# Antibody design against ribosomal protein bS6

This site posed a problem of mixed chemistry: a β-sheet face bearing aliphatic and aromatic side chains, interspersed with charged ones and bordered by loops and a helix. A binder had to cover the nonpolar surface without stranding polar groups away from both water and a partner. The target was the small ribosomal subunit protein bS6 from the Microgenomates group, and the binder was an antibody Fv.

Target sequence: MQKYELTLVLDGKDSAAKKKAVTESIEKIVALGKGKINKANEWGVRDLAYKIGKSTSGVYLHFPLELETEVAQNLLAKIRANEDIIRHLLVKQGR

Starting design: VH: EVQLLESGGGLVQPGGSLRLSCAASGFTLKRYFMAWVRQAPGKGLEWVSLLDQFTGSTYYADSVKGRFTISRDNSKNTLFLQMNRLRVEDTAVYFCVRVDIGEGFIMDLWGRGTLVTVSS VL: DIQMTQSPSTLSASVGDRVTMTCRASQTIDNHLAWYQQKPGKAPKLLIYQANKLQSGIPSRFSGSGSGTEFTLTISSLQPDDVATYYCQQNWVGYTFGLGTKVEIK

Co-folded model of the target and the binder:
Amino acid sequence: MQKYELTLVLDGKDSAAKKKAVTESIEKIVALGKGKINKANEWGVRDLAYKIGKSTSGVYLHFPLELETEVAQNLLAKIRANEDIIRHLLVKQGR
Amino acid sequence: EVQLLESGGGLVQPGGSLRLSCAASGFTLKRYFMAWVRQAPGKGLEWVSLLDQFTGSTYYADSVKGRFTISRDNSKNTLFLQMNRLRVEDTAVYFCVRVDIGEGFIMDLWGRGTLVTVSS
Amino acid sequence: DIQMTQSPSTLSASVGDRVTMTCRASQTIDNHLAWYQQKPGKAPKLLIYQANKLQSGIPSRFSGSGSGTEFTLTISSLQPDDVATYYCQQNWVGYTFGLGTKVEIK
Repeated sequence: MQKYELTLVLDGKDSAAKKKAVTESIEKIVALGKGKINKANEWGVRDLAYKIGKSTSGVYLHFPLELETEVAQNLLAKIRANEDIIRHLLVKQGR
Repeated sequence: EVQLLESGGGLVQPGGSLRLSCAASGFTLKRYFMAWVRQAPGKGLEWVSLLDQFTGSTYYADSVKGRFTISRDNSKNTLFLQMNRLRVEDTAVYFCVRVDIGEGFIMDLWGRGTLVTVSS
Repeated sequence: DIQMTQSPSTLSASVGDRVTMTCRASQTIDNHLAWYQQKPGKAPKLLIYQANKLQSGIPSRFSGSGSGTEFTLTISSLQPDDVATYYCQQNWVGYTFGLGTKVEIK
């Protein structure tokens, strides 16, 4: 198990249902990989420093994770394929 | 006009401590992730630390974890790096770096750097 | 950690030459690759992000290509102002830099 910090950026105008669906998708991938997800945090809507496509604001979701390296790679592939996720950052927290 | 300016570098003995400051101007620090990247003399670049301005989460390279602490004072638009238990291997120019979220967490703005020398 | 290997370590060329240098990742990083230019005594400057997108204010003679594990930075017509060390950097998982390619005029 390795500790990771995941940050996701979604369109700031996305519905609560869409944000919940993204959160549940992350939780499902982590659970299937027998990882651990600590409490996800939503930091609300922020104006983006730059326009991303049509989005001028973003909502930030943050997930403290414990994953095997293989599961982290699978998670990144799923995130990359999810059109509702504008941007992502995954940082390995070393032991 | 948009710039980062590091200060606080200098000569320190092994085991000592040093605190770096990075003053931001022309933009608001709290709207970006911020990082420290270092470069040993004549060597390449090494990421040191990252601060998530939204969650307050801090991230460190294994080589500095437990010894360095990244922090900020948003009211002064200033980033800090507290460096404890310094080693000769920590000798480097330290760059303050802005991380732009909109284009994929890229390091789009770098300060001039401040030199830290750890020597007996 | 994801290791970044740059080649060549030093590259000598004439003004006007087309110059290429490469960066290899130890695992796939998709398109999460940036290129930086650093002149002696100066901070690095972002040239290319997301493998092939030119940063604002960077001359169009610079271009990037590649995905997955293999990436290339090209200078279509080398200028004296391009003498520098060039670093690649991945941000797929954390941040890791290559060791650089030093470009010289012969």

Numbering runs sequentially along each chain. All structures and outcomes were computed, and none was measured in an experiment. Each candidate was built from, and compared with, the current lead, which at first was the starting design.

## Candidate 1

Changing heavy-chain Leu50 to Ile, heavy-chain Ile101 to Leu and light-chain Tyr95 to Lys was predicted to be very harmful. Ile101 had rested on target Tyr60 and Tyr95 on target Leu89, while Leu50 only grazed the target. Placing a charge beside a leucine may have been costly, but no reliable complex emerged to show the cause.

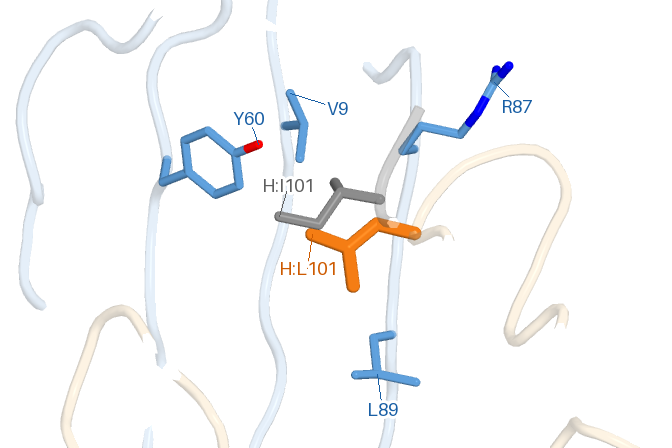
Heavy-chain Ile101 to Leu, with the old side chain in gray, the new one in orange, and target Val9, Tyr60, Arg87 and Leu89 in blue. Here and below, any dashes link polar atoms that lie close in one sampled model; the text follows the consensus of the predictions, so the two can differ.

## Candidate 2

With heavy-chain Thr55 to Asn and Phe105 to Tyr, the modelled interface deteriorated sharply. Thr55 had lain against target Trp43 and His62, and Phe105 in CDR-H3 against target Thr7, Arg87, His88 and Leu89. Both changes added polarity at packed positions, though the resulting pose was too uncertain to interpret.

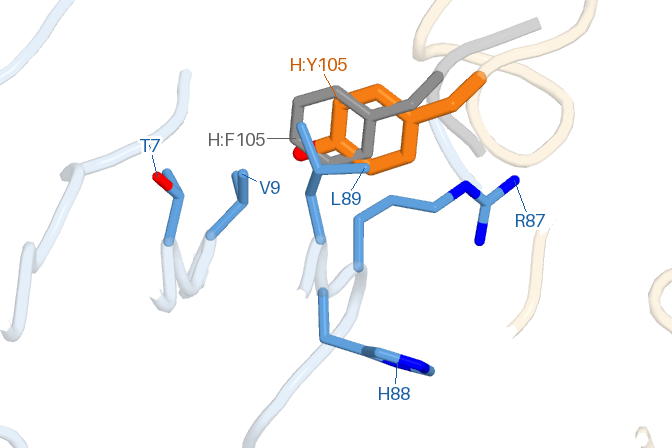
Heavy-chain Phe105 to Tyr, beside target Thr7, Val9, Arg87, His88 and Leu89.

## Candidate 3

Heavy-chain Phe54 to Lys and Thr55 to Ile were together predicted to be harmless, though no real gain. Lys54 gave up the ring's packing on target Trp43, Arg46 and Tyr60, whereas Ile55 still covered target Trp43 and His62. Either the ring was dispensable here or isoleucine offset its loss. The starting design remained the current lead.

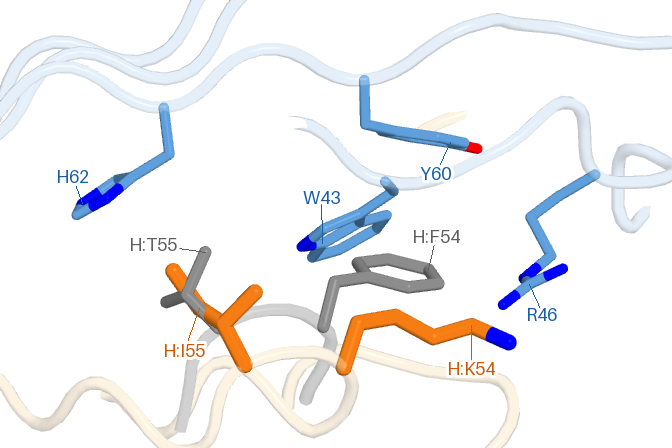
Heavy-chain Phe54 to Lys and Thr55 to Ile, near target Trp43, Arg46, Tyr60 and His62.

## Candidate 4

Heavy-chain Thr55 to Ile, paired with heavy-chain Ser57 to Arg, was predicted to improve binding. Ile55 extended threonine's packing to target Tyr60. Where Ser57 had hardly reached target His62, arginine lay along it and formed a salt bridge with target Glu5. A nonpolar side chain among rings and a long cation beside an acid both made chemical sense. Both changes were carried forward.

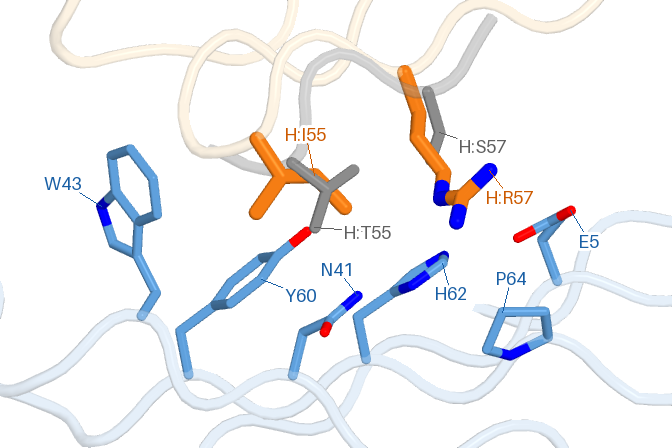
Heavy-chain Thr55 to Ile and Ser57 to Arg, among target Glu5, Trp43, Tyr60 and His62.

## Candidate 5

A large predicted loss of binding followed heavy-chain Glu103 to Gln and light-chain Gly94 to Phe. Neutral Gln103 lost the salt bridge to target Arg87. Phe94 kept glycine's backbone hydrogen bond to target Leu90 and added packing on target Val91 and Lys92, but neighbouring light-chain Tyr95 left target Leu89. The lost charge or the added bulk could each have been responsible.

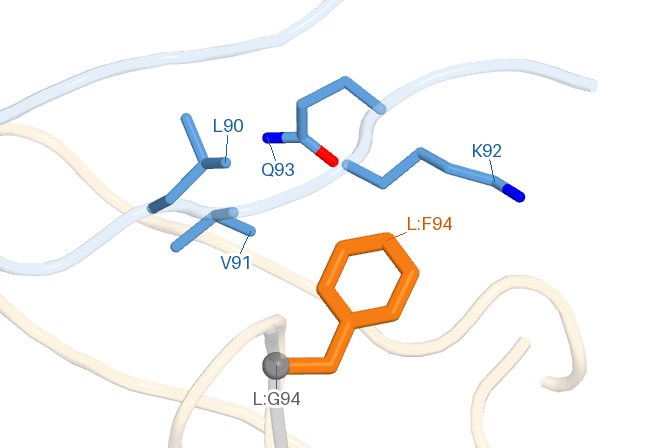
Light-chain Gly94 to Phe, alongside target Leu90, Val91, Lys92 and Gln93.

## Candidate 6

Heavy-chain Phe33 to Leu with light-chain Tyr95 to Gly was predicted to impair binding severely. Both rings had covered target Leu89, and Phe33 had also met target Tyr60. Leucine only brushed Leu89 and glycine made no lasting contact, so this nonpolar patch probably lost much of its cover.

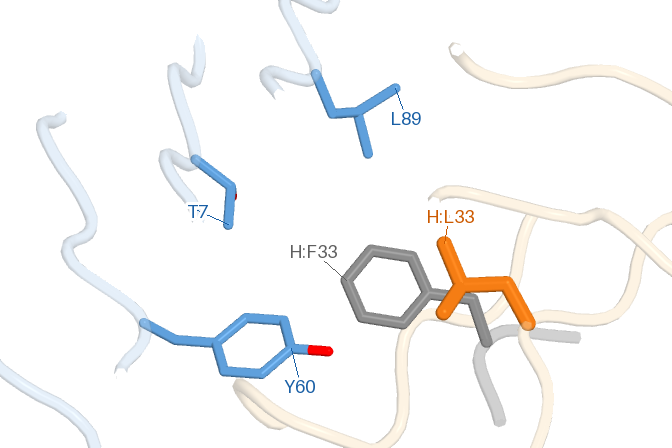
Heavy-chain Phe33 to Leu, facing target Thr7, Tyr60 and Leu89.

## Candidate 7

The modelled interface deteriorated with heavy-chain Gly102 to Ser, heavy-chain Ile106 to Tyr and light-chain Trp92 to Tyr. Ser102 kept the backbone hydrogen bond to target Arg87 and added packing, while position 106 had no stable contact either way. Trp92 had spanned target Leu76, Arg80 and His88, but the smaller tyrosine held only Leu76, one plausible source of the loss.

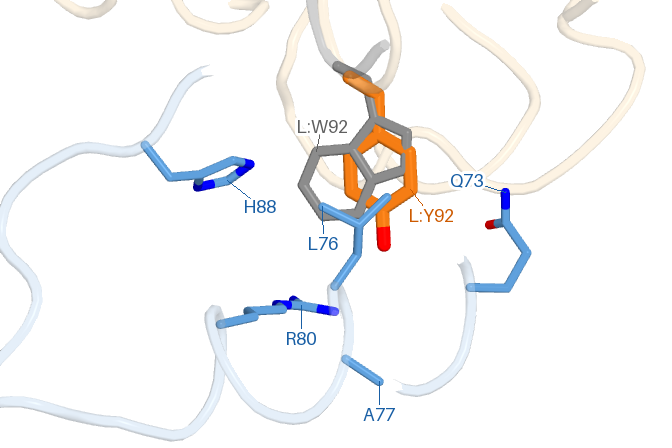
Light-chain Trp92 to Tyr, near target Gln73, Leu76, Arg80 and His88.

## Candidate 8

Heavy-chain Thr58 to Ser, Asp100 to Met and Phe105 to Ser were predicted to be strongly harmful as a set. The first two left their own contacts much as before, at target Gln93 and Tyr50 respectively. Ser105, however, scarcely touched the surface that phenylalanine had filled between target Thr7, Val9, Arg87, His88 and Leu89, making it the likeliest cause.

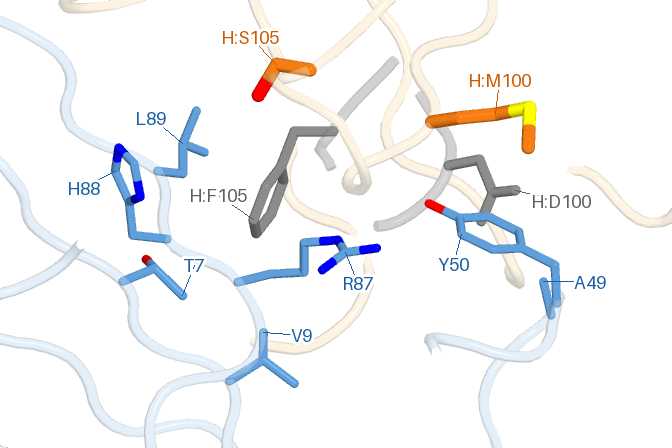
Heavy-chain Phe105 to Ser and Asp100 to Met, with target Thr7, Val9, Tyr50, His88 and Leu89.

## Candidate 9

With heavy-chain Asp52 to Asn, light-chain His32 to Tyr and light-chain Val93 to Glu, the modelled interface improved greatly. Asn52 traded a hydrogen bond to target Tyr60 for packing on target Trp43. His32 had packed only on target His88; tyrosine also reached target Arg80 and Arg87, and hydrogen-bonded to the side chain and backbone of His88.

Glu93 replaced a loosely touching valine with a salt bridge to target Lys92, a hydrogen bond to target Gln73 and packing on target Leu90. An acid and a hydroxyl-bearing ring appeared well suited to this basic edge, although the credit could not be divided. This candidate became the current lead.

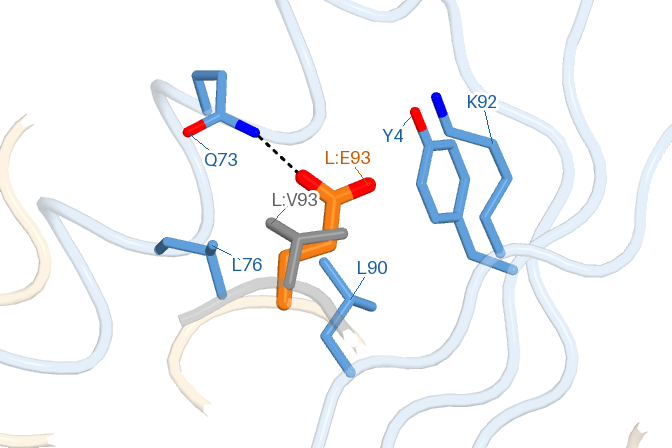
Light-chain Val93 to Glu, among target Gln73, Leu76, Leu90 and Lys92.

## Candidate 10

Changing heavy-chain Arg31 to Val and Thr58 to Val was predicted to weaken binding greatly. Arg31 in CDR-H1 had hydrogen-bonded to the backbone of target Arg46 and Asp47, which a short nonpolar side chain could not do. Position 58 only skimmed target Gln93 in either form, so suspicion fell mainly on losing the arginine.

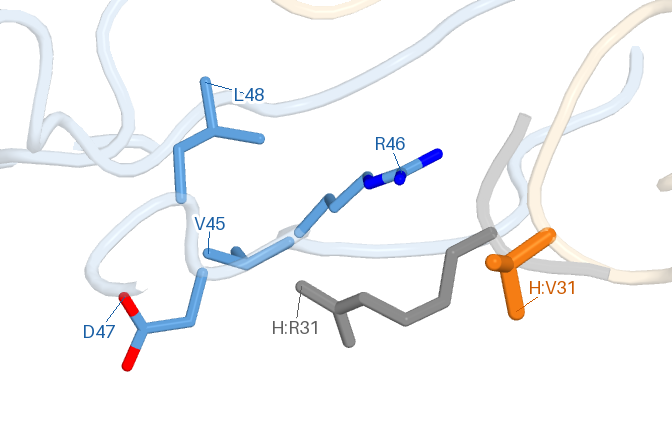
Heavy-chain Arg31 to Val, beside target Val45, Arg46, Asp47 and Leu48.

## Candidate 11

Heavy-chain Asn52 to Asp and Tyr59 to Phe made the modelled interface deteriorate markedly. Phe59 preserved tyrosine's packing on target Glu5, Val91 and Gln93. Asp52 left target Trp43, and heavy-chain Arg31 lost its hydrogen bonds to the target loop. A charge at position 52 may have sat poorly against this largely uncharged patch.

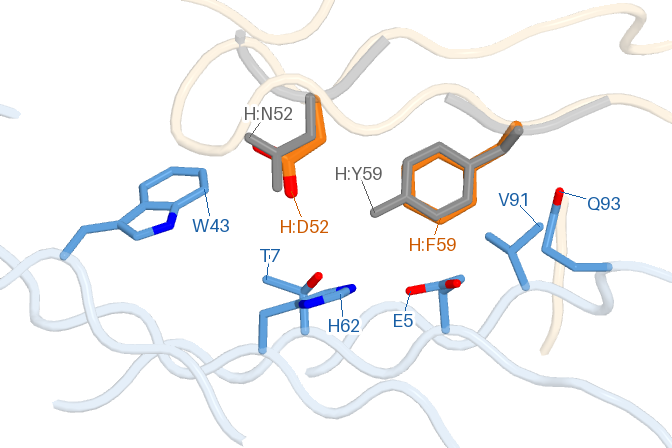
Heavy-chain Tyr59 to Phe and Asn52 to Asp, with target Glu5, Trp43, His62, Val91 and Gln93.

## Candidate 12

Heavy-chain Gly104 to Phe together with Phe105 to Trp was predicted to be highly harmful. Gly104 had sat just within reach of target Arg87, and Phe105 had fitted among target Thr7, Val9, Tyr60, His88 and Leu89. Enlarging both may have overcrowded CDR-H3, but the model gave no dependable pose to confirm it.

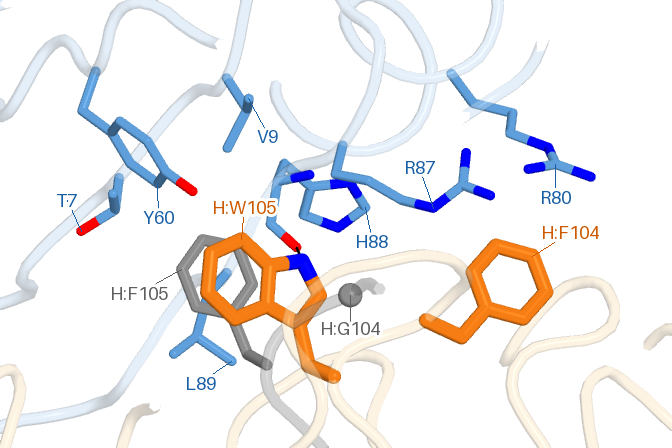
Heavy-chain Phe105 to Trp and Gly104 to Phe, near target Val9, Tyr60, Arg87, His88 and Leu89.

## Candidate 13

Heavy-chain Gly102 to Phe, heavy-chain Phe105 to Gln and light-chain Gln50 to Asp were predicted to impair binding heavily. Phe102 gained packing on target Val9, Leu48 and Tyr60, and Asp50 formed a salt bridge with target Arg87. Gln105 hydrogen-bonded to the target His88 backbone but kept only Leu89 of its former packing partners. The new contacts apparently did not repay the losses, which included heavy-chain Arg31's hydrogen bonds.

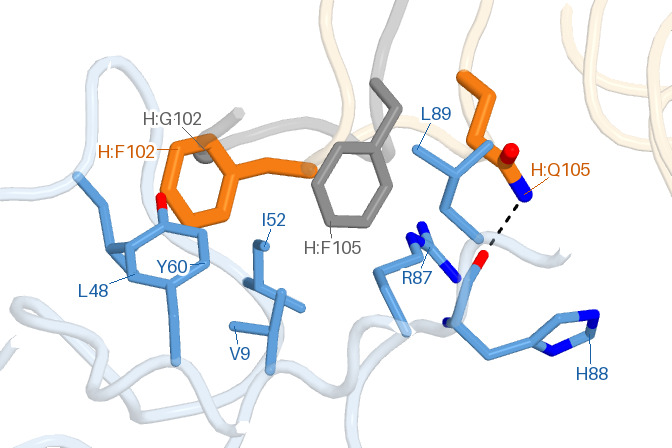
Heavy-chain Phe105 to Gln and Gly102 to Phe, among target Val9, Leu48, Tyr60, His88 and Leu89.

## Candidate 14

Heavy-chain Tyr59 to Ala with light-chain Asn31 to Asp was predicted to be helpful. Asp31 turned a hydrogen bond with target Arg87 into a salt bridge. Ala59 surrendered the ring's packing on target Glu5, Val91 and Gln93, yet heavy-chain Thr58 gained a backbone hydrogen bond to target Gln93 and heavy-chain Lys65 met target Gly94. The smaller residue may have let the target's tail settle closer. Both changes entered the current lead.

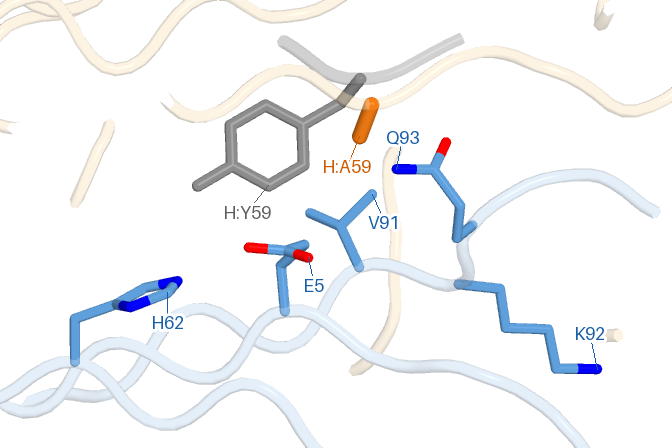
Heavy-chain Tyr59 to Ala, near target Glu5, Val91, Lys92 and Gln93.

## Candidate 15

The modelled interface deteriorated steeply with heavy-chain Phe54 to Leu and light-chain Asp31 to Arg. Leu54 kept target Trp43 but lost target Val45. Light-chain Arg31 forfeited the salt bridge to target Arg87 and found no other partner. Since candidate 3 had tolerated losing Phe54, charge reversal beside an arginine seemed the likelier cause.

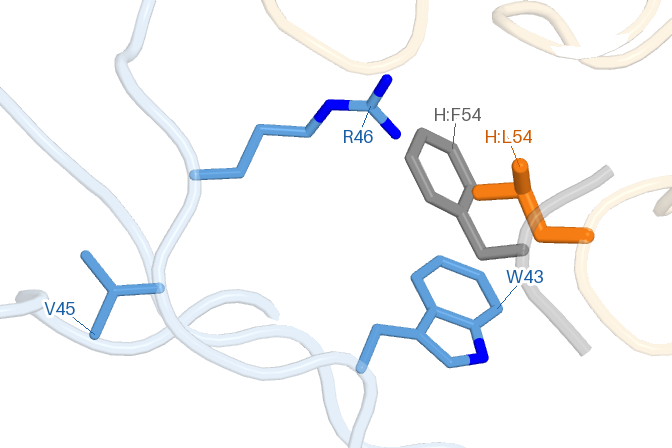
Heavy-chain Phe54 to Leu, beside target Trp43, Val45 and Arg46.

## Candidate 16

Heavy-chain Asn52 to Asp, combined with light-chain Asp31 to Val, was predicted to be very harmful. Valine could not pair with target Arg87. Position 52 touched the target only lightly before and after, but, as in candidate 11, heavy-chain Arg31 lost its hold on the target Arg46 backbone and heavy-chain Phe54 left target Val45. The repetition suggested an indirect effect of Asp52 on the nearby loops.

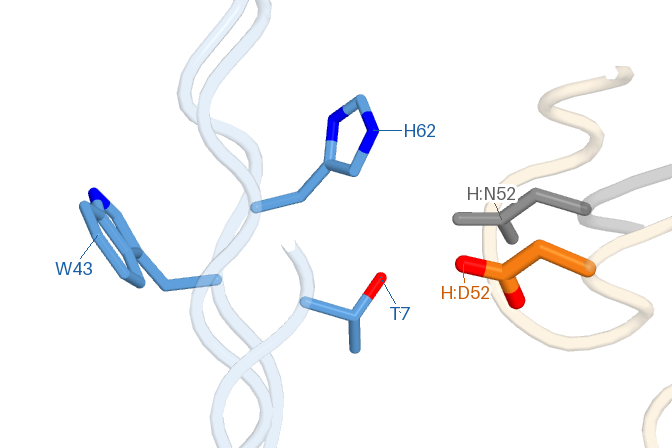
Heavy-chain Asn52 to Asp, facing target Thr7, Trp43 and His62.

## Candidate 17

Heavy-chain Leu50 to Tyr and light-chain Tyr32 to Phe were predicted to impair binding. Tyr50 packed on target Val91, which leucine had only grazed. Phe32 still lay against target Arg87 and His88 but could not hydrogen-bond to His88. This pointed to a role for the hydroxyl, though the bulkier heavy-chain residue may also have contributed.

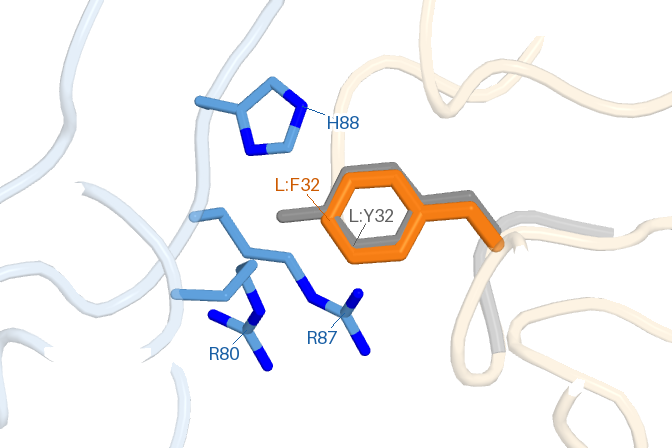
Light-chain Tyr32 to Phe, against target Arg80, Arg87 and His88.

## Candidate 18

With heavy-chain Arg57 to Ile, heavy-chain Ala59 to Tyr and light-chain Tyr32 to Glu, the modelled interface deteriorated. Ile57 kept target His62 but lost the salt bridge to target Glu5. Tyr59 recovered its earlier packing, while heavy-chain Lys65 lost its packing on target Gly94. Glu32 paired with target Arg80 but abandoned Arg87 and His88, so an acid here seemed a poor exchange for tyrosine.

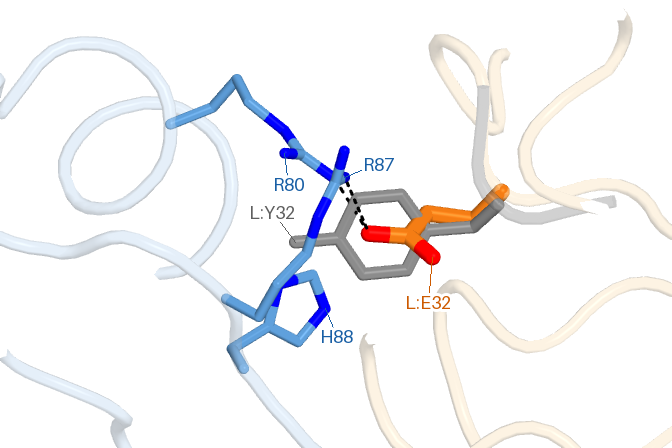
Light-chain Tyr32 to Glu, near target Arg80, Arg87 and His88.

## The final design

Candidate 14 was the best overall, with a confidently modelled interface and predicted binding far better than at the start. It carried heavy-chain Asp52 to Asn, Thr55 to Ile, Ser57 to Arg and Tyr59 to Ala, with light-chain Asn31 to Asp, His32 to Tyr and Val93 to Glu.

Final design: VH: EVQLLESGGGLVQPGGSLRLSCAASGFTLKRYFMAWVRQAPGKGLEWVSLLNQFIGRTAYADSVKGRFTISRDNSKNTLFLQMNRLRVEDTAVYFCVRVDIGEGFIMDLWGRGTLVTVSS VL: DIQMTQSPSTLSASVGDRVTMTCRASQTIDDYLAWYQQKPGKAPKLLIYQANKLQSGIPSRFSGSGSGTEFTLTISSLQPDDVATYYCQQNWEGYTFGLGTKVEIK

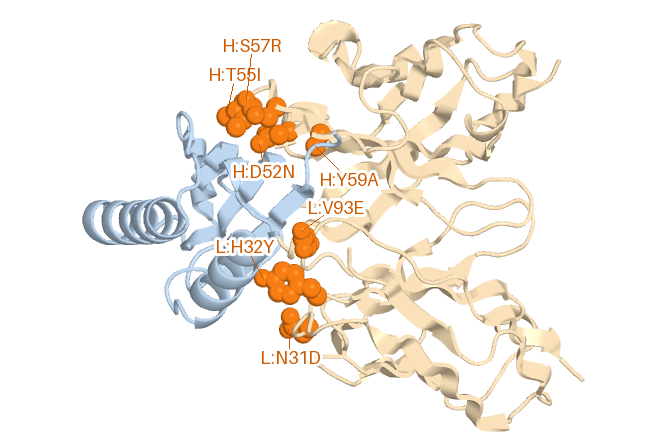
The whole final complex, with the target in pale blue, the binder in pale orange and side chains that differ from the start as orange spheres.

## What this target wants

Every candidate combined changes, so preferences at single positions remained inferences. At the centre, the predictions favored aromatic cover for target Leu89 from heavy-chain Phe33, heavy-chain Phe105 and light-chain Tyr95. Every candidate that replaced Phe105, whether with a smaller, larger or more polar residue, fared much worse. Around target Trp43 and His62, they favored nonpolar Ile55 and neutral Asn52 in the heavy chain.

At the rim, the predictions favored complementary charge: light-chain Asp30 and Asp31 facing target Arg80 and Arg87, light-chain Glu93 near target Gln73 and Lys92, and heavy-chain Arg57 reaching target Glu5. Light-chain Tyr32 and Trp92 supplied broad rings and hydrogen bonds at target His88, heavy-chain Arg31 held the target Arg46 backbone, and a small residue sufficed at heavy-chain 59.

They disfavored restoring the acid at heavy-chain 52, removing the acid at light-chain 31, and crowding the glycines of CDR-H3 and CDR-L3 with large rings. New contacts were generally no bargain when established central packing was lost with them.